# Side-chain swaps in an antibody Fv against a bacterial mRNA 3'-end processing factor

The site on this bacterial mRNA 3'-end processing factor posed a problem of mixed chemistry. Its helices and loops set nonpolar side chains among acids, amides and lysines, so a binder had to cover hydrophobic patches without stranding charges. All structures and outcomes below were computed, and none came from an assay.

Target sequence: MAHANPIQIQKYLKGVDYPAHKADLIKNAKKMGADDNVCASLEQLPDKEFQTPADVSEEFKGNSDDQVRH

Starting Fv: VH: EVQLVESGAEVKKPGASVKVSCKASGYTFTNYAIHWVRQAPGQRLEWMGWILIKFDYTKYSQKFQDRVTITRDTSASTAYMELSSLRSEDTAIYYCARLVNLFNWGPDDDEDDDEDYWGQGTLVTVSS VL: QSALTQPASVSGSPGQSITISCTGTSSDVGRYYGVSWFQQHPGKAPKLMLYDDSKRASGVSSRFSGSKSGNTASLTISGLQAEDEADYYCSSISNNLYLVFGGGTKLTVL

Structure prediction before any mutation:
Amino acid sequence: MAHANPIQIQKYLKGVDYPAHKADLIKNAKKMGADDNVCASLEQLPDKEFQTPADVSEEFKGNSDDQVRH
Amino acid sequence: EVQLVESGAEVKKPGASVKVSCKASGYTFTNYAIHWVRQAPGQRLEWMGWILIKFDYTKYSQKFQDRVTITRDTSASTAYMELSSLRSEDTAIYYCARLVNLFNWGPDDDEDDDEDYWGQGTLVTVSS
Amino acid sequence: QSALTQPASVSGSPGQSITISCTGTSSDVGRYYGVSWFQQHPGKAPKLMLYDDSKRASGVSSRFSGSKSGNTASLTISGLQAEDEADYYCSSISNNLYLVFGGGTKLTVL
């Protein structure tokens, strides 16, 4: 299971025209040189129209924080 | 030449609000975020929040989220920070800044994103 | 939210090297994001010195260098000069997209 963090993912989404769909994000990430782990993480996104890059980051933020209680 | 120019010093009474402006020039305003940072006399820097200009998307520090509103006017290349229900401990210099971070979007910002730019600071004094 | 911990003060003599530490109190701040370092002289806005742990901002002297190991970032200033006397702040971005500043370190050059 791929778990690229939201900051690493945003590096590969620079230049995306929002609003954007998942396919547009993946296309841009591949153009920017994203590896298979980043692309797999993007494939896990819901198939919806994202209005801002922050909205994309919001889809990833709960994967690590909620599982780690300390 | 990138510049951020803030509005002038303000004197306010407790319970009032203040709105500080930050006019940007020398770059494509909508391609960057603007942060607001304050510093009380002799104290540490405090981050208040930021705005992604293009999207009108904001994040606020938990400390300030009930009292701060960050907005922008893209036609005037100007960001604003409004702080309400002022108290004496809100006496501080308020800075706007364009910082190096991952949320600066635009075709050329990767190549030029090795400098920060700060406004000159706006002193807000809250006194009874 | 995570906090960044810095020593309150550090001192050194002209020509010496000093190191200022910046430790994240949570994995959000110290693991994923590059740490930035700001210099602030009295009465002036902060100035970016380093970003992404170790990259120097434009025009910054090679006497300033940075590193990060685990949850601790370090700013090292070699060949201390009188003008290096200032406050130094580290910063990073949390997973919740908040900017976090350290508490600042006052550098005195004796």

Numbering ran sequentially along each chain, not by an antibody scheme. Binder residues are marked VH or VL, and unmarked residues belong to the target. Each design was compared with its parent, the best design up to that point.

## VH Y57->V + VH G106->Y + VH E111->D + VL Y32->F

In CDR-H2, VH Y57 lay against A54 and hydrogen-bonded to E58, while VL Y32 in CDR-L1 touched N5. The two CDR-H3 residues had no lasting contact. The combination was computed to be favorable and became the parent.

VH V57 grazed T52, VH Y106 grazed K14 and G15, and the other new residues stayed clear. VH P107 gained G15, while VH L102 left I7. These contacts did not readily explain the improvement.

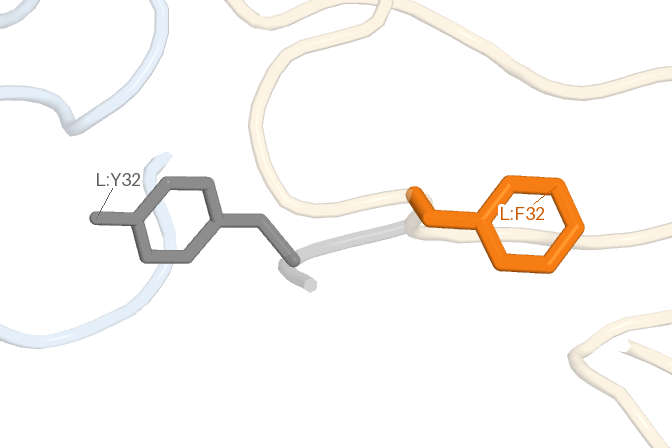
VL Y32->F, with the old binder overlaid on the new pose and no target residue near enough to draw (close-up colours: old side chain gray, new orange, target blue). Each close-up shows one of several predicted models, with close polar atoms joined by dashes; some don't hold up in repeat predictions, and the text doesn't count them.

## VL G34->F + VL S94->T

Neither VL G34 in CDR-L1 nor VL S94 in CDR-L3 engaged the target steadily. This pair was computed to be favorable and was carried forward.

The pose shifted, with VL F34 resting on I7 and K11 and VL T94 brushing I7. VH N104 reached K14, and VH W105 reached Y18. Covering the hydrophobic I7 with a ring plausibly helped, although neither swap was tested alone.

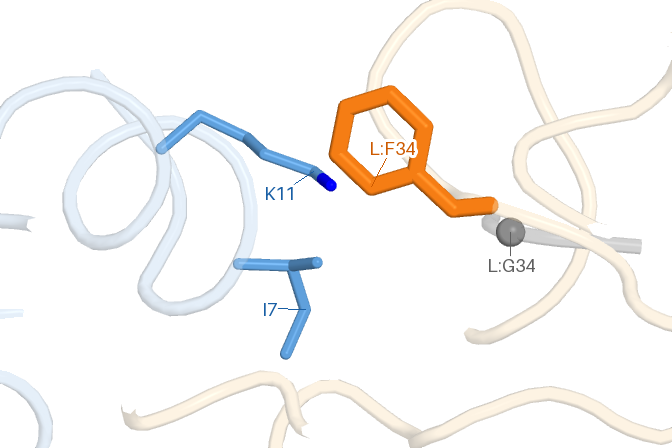
VL G34->F beside I7 and K11.

## VH V57->K + VH P107->D

VH V57 only skimmed T52, and VH P107 sat against G15. Computed to be strongly favorable, this design replaced the parent.

VH K57 lay along T52 and A54 and formed a salt bridge with D55, while VH D107 made no lasting contact. VL F32 and VL Y33 both engaged N5. Lysine probably suited this acidic helix by combining a long nonpolar stem with a positive tip, though its share of the gain was not isolated.

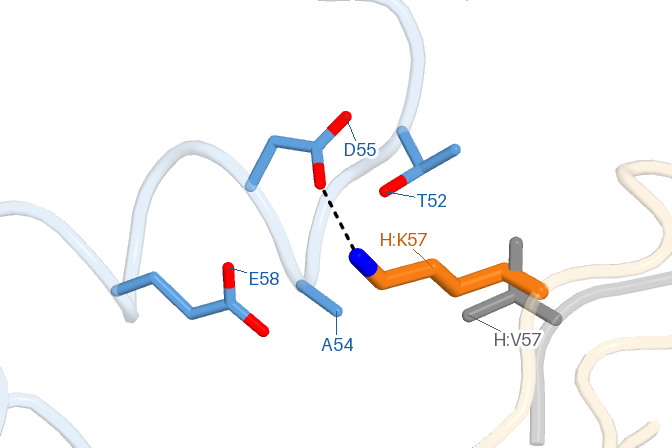
VH V57->K with T52, A54, D55 and E58.

## VH F55->Y + VL S27->F + VL Y33->N + VL N96->F

VH F55 covered Y18, T52 and P53. VL S27 grazed S64, VL N96 touched K61, and VL Y33 hydrogen-bonded to N5 while contacting I7 and D65. Together the swaps were computed to be strongly unfavorable.

VH Y55 kept the same partners, and both new phenylalanines reached G62. However, VL N33 retained only a glancing contact with I7, and VL S26 lost its hydrogen bonds to D65 and D66. A loosened CDR-L1 was a likely cause.

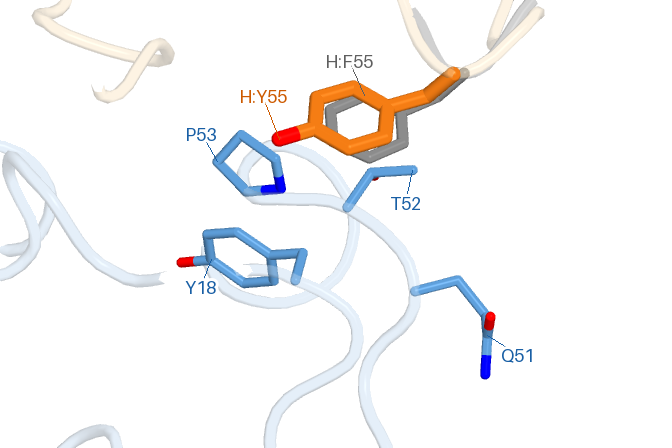
VH F55->Y with Y18, Q51, T52 and P53.

## VH Y106->E + VL G30->A

VH Y106 lightly touched G15, as VL G30 did D65. The computed effect was unfavorable.

VH E106 still grazed G15, but VL A30 lost contact and VL S26 released D65 and D66. Glycine permits backbone shapes that alanine resists, so the added methyl may have disturbed CDR-L1.

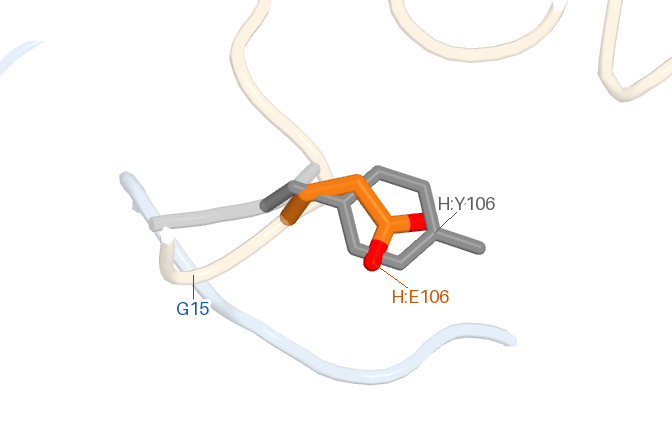
VH Y106->E next to G15.

## VH L52->F + VH L102->Q + VH D108->R + VL Y33->I

VH L52 skimmed P53 and A54, VH L102 rested on I7 and Q10, and VH D108 had no regular partner. VL Y33 spanned N5, I7 and D65. This set was computed to be highly unfavorable.

No reliable pose emerged. Two residues covering I7 had changed at once, which may have mattered, but there were no new contacts to interpret.

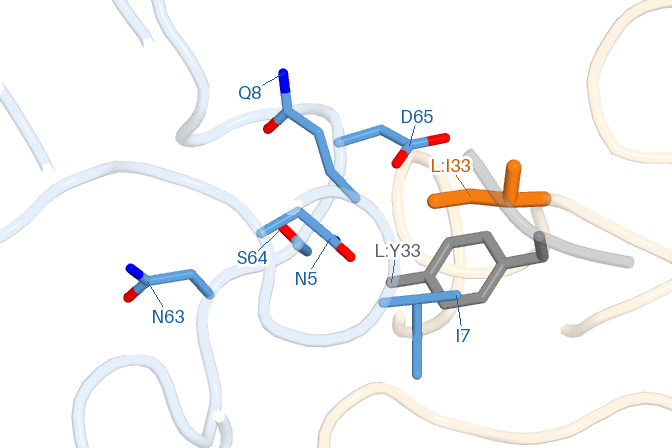
VL Y33->I, overlaid on the parent's pose, with N5, I7, Q8 and D65.

## VL N96->G + VL L97->Q

In CDR-L3, VL N96 leaned on K61, and VL L97 on S57 and E58. Swapping both was computed to be unfavorable by a wide margin.

VL G96 merely brushed I7. VL Q97 kept S57 and hydrogen-bonded to the A54 backbone, and VL D52 gained a salt bridge with K11. These polar gains apparently could not offset lost packing on E58, K61, T52 and Q10.

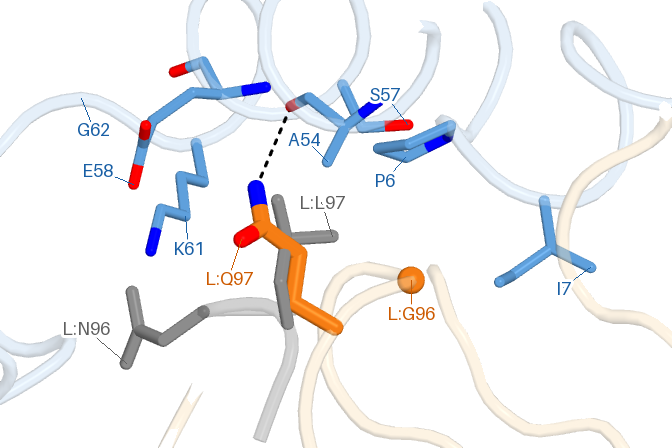
VL N96->G + VL L97->Q with I7, A54, S57, E58 and K61.

## VL F32->T + VL N95->Y

VL F32 contacted N5, Q8 and V68. VL N95 nestled against P6, G62 and N63, hydrogen-bonding to the backbone of the latter two. The design was computed to be unfavorable.

VL T32 fell out of contact. VL Y95 touched P6 and hydrogen-bonded to N5 but gave up the backbone bonds, and CDR-L1 lost its bonds to D65 and D66. The compact amide probably fitted this target loop better than a ring.

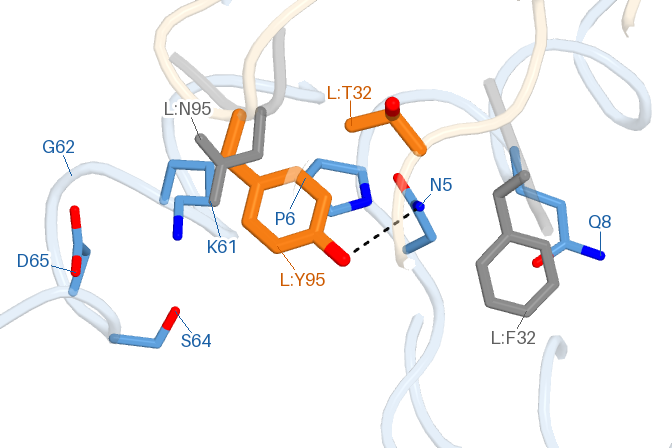
VL F32->T + VL N95->Y with N5, P6, Q8, G62 and D65.

## VH F55->V + VL I93->R

VH F55 capped Y18, T52 and P53, while VL I93 in CDR-L3 met I7. The computed outcome was strongly unfavorable.

The complex could not be placed with confidence. Shrinking the ring or putting a charge beside the nonpolar I7 could each have been responsible.

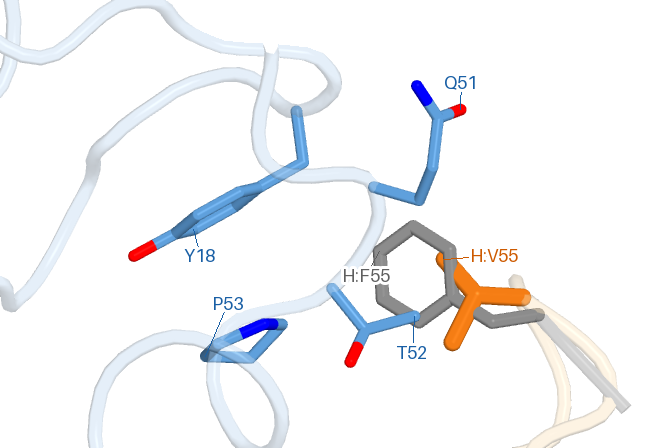
VH F55->V, overlaid on the parent's pose, with Y18, Q51, T52 and P53.

## VL R31->Y + VL L97->Y

VL R31 hydrogen-bonded to H70 and, through its backbone, to D65. VL L97 lay on S57 and E58. The two tyrosines were computed to be very unfavorable.

In a shifted pose, VL Y31 lost the target, while VL Y97 hydrogen-bonded to S57 and the backbone of P6 and I7. VH K57 left T52 and VH L102 left Q10, as in the design with VL Q97. The new bonds seemingly came at the expense of the wider fit.

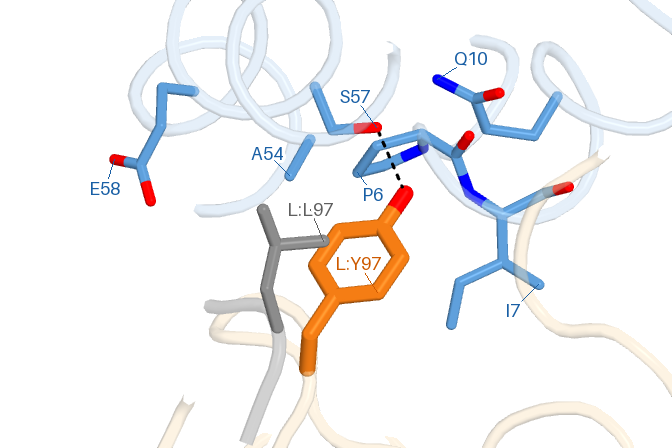
VL L97->Y with P6, I7, S57 and E58.

## VH F55->G + VH N104->T

VH N104 in CDR-H3 rested on K14, and VH F55 on Y18, T52 and P53. This pairing was computed to be strongly unfavorable.

VH T104 preserved the K14 contact, whereas VH G55 only skimmed T52. The missing ring was the likelier cause, since glycine offered no side chain to cover Y18 and P53.

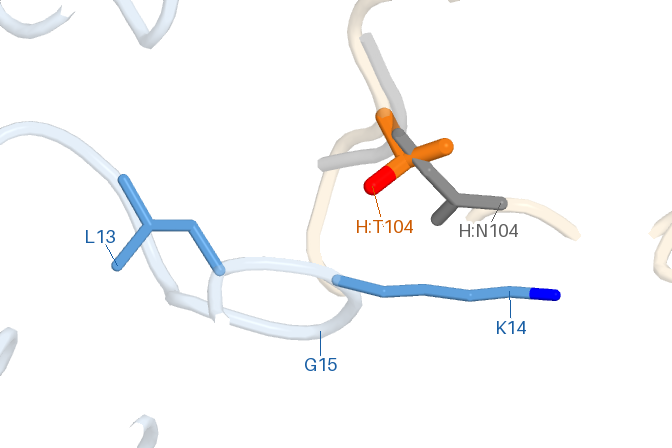
VH N104->T with L13, K14 and G15.

## VH L102->V + VH D108->T + VL G30->A + VL Y33->F

VH L102 touched I7 and Q10, VH D108 had no steady partner, and VL G30 grazed D65. VL Y33 hydrogen-bonded to N5 and touched I7 and D65. The four swaps were computed to be unfavorable.

VH V102 kept only I7, and VH T108 brushed K14. VL F33 still touched N5 and I7 but lacked the hydrogen bond. As in the earlier VL A30 design, CDR-L1 released D65 and D66, suggesting a shared weakness.

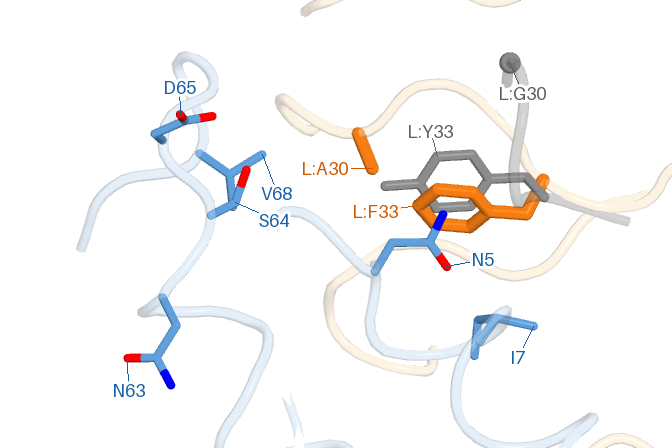
VL G30->A + VL Y33->F with N5, I7, S64 and D65.

## VH L52->P + VL F32->M

VH L52 sat at the edge of P53 and A54, and VL F32 lay among N5, Q8 and V68. A large unfavorable effect was computed.

No dependable pose was obtained, as with VH F52 earlier. Proline may have distorted CDR-H2, although the methionine could not be ruled out.

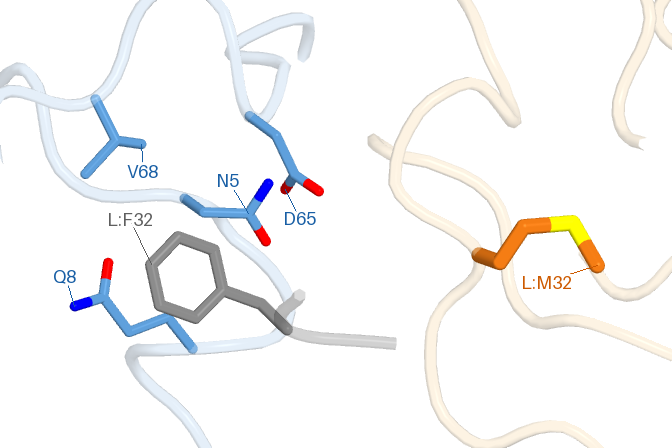
VL F32->M, overlaid on the parent's pose, with N5, Q8, D65 and V68.

## VH F103->Q + VL F32->P

VH F103 in CDR-H3 bridged Q10, P53 and A54, while VL F32 covered N5, Q8 and V68. Replacing both rings was computed to be highly unfavorable.

The pose moved and VH Q103 disengaged. VL P32 held only N5, through packing and a backbone hydrogen bond. Neither replacement seemed able to span several target residues as phenylalanine had.

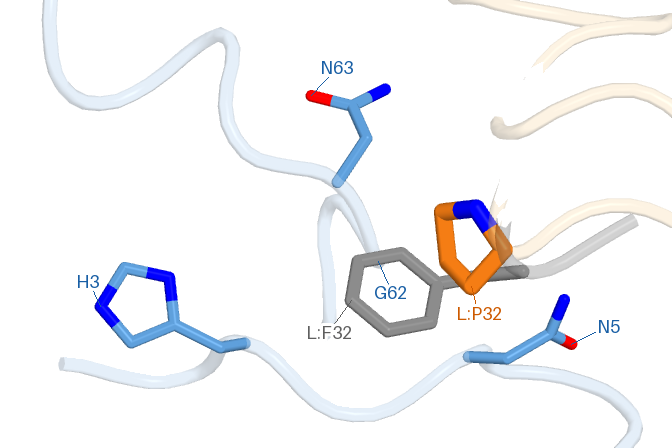
VL F32->P, with the old binder overlaid on the new pose, near H3, N5, G62 and N63.

## VH F55->Q + VL N95->I

VH F55 lay over Y18, T52 and P53, and VL N95 touched P6 and bonded to the backbone of G62 and N63. The result was computed to be strongly unfavorable.

VH Q55 retained only T52, and VL I95 touched P6 and S64 without those bonds. A polar side chain on a nonpolar patch and a nonpolar one facing backbone groups probably both fitted poorly.

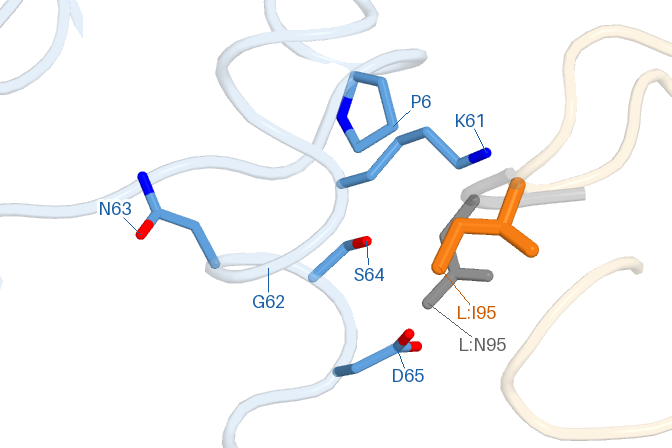
VL N95->I with P6, G62, N63 and S64.

## The best design and the preferences of the site

The best design came from VH V57->K + VH P107->D and also carried VH Y106, VH D111, VL F32, VL F34 and VL T94. It had a confidently modelled interface and was computed to be far more favorable than the start.

Final Fv: VH: EVQLVESGAEVKKPGASVKVSCKASGYTFTNYAIHWVRQAPGQRLEWMGWILIKFDKTKYSQKFQDRVTITRDTSASTAYMELSSLRSEDTAIYYCARLVNLFNWYDDDDDDDDEDYWGQGTLVTVSS VL: QSALTQPASVSGSPGQSITISCTGTSSDVGRFYFVSWFQQHPGKAPKLMLYDDSKRASGVSSRFSGSKSGNTASLTISGLQAEDEADYYCSSITNNLYLVFGGGTKLTVL

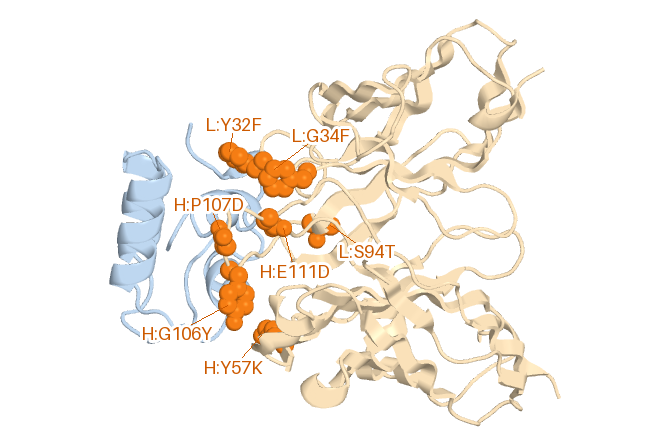
The final complex, with the target pale blue, the binder pale orange and side chains differing from the start as orange spheres.

Because swaps came in groups, preferences at single positions remained inferences. The predictions favored hydrophobic cover for I7, from VL Y33, VL F34, VL I93 and VH L102. They also favored rings at VH F55 and VH W105 near Y18, VH F103 against P53 and A54, and VL F32 against N5, Q8 and V68.

On the acidic helix, the favored arrangement paired VH K57 with D55 and VH K59 with E58, beside the nonpolar VL L97. The loop from G62 to D66 was best served by hydrogen bonds from VL N95, VL S26 and VL R31, with glycine kept at VL 30.

The predictions argued against removing these rings, replacing VH L52 with phenylalanine or proline, and trading established packing for new polar contacts. Above all, they disfavored swaps that loosened the hold of CDR-L1 on D65 and D66.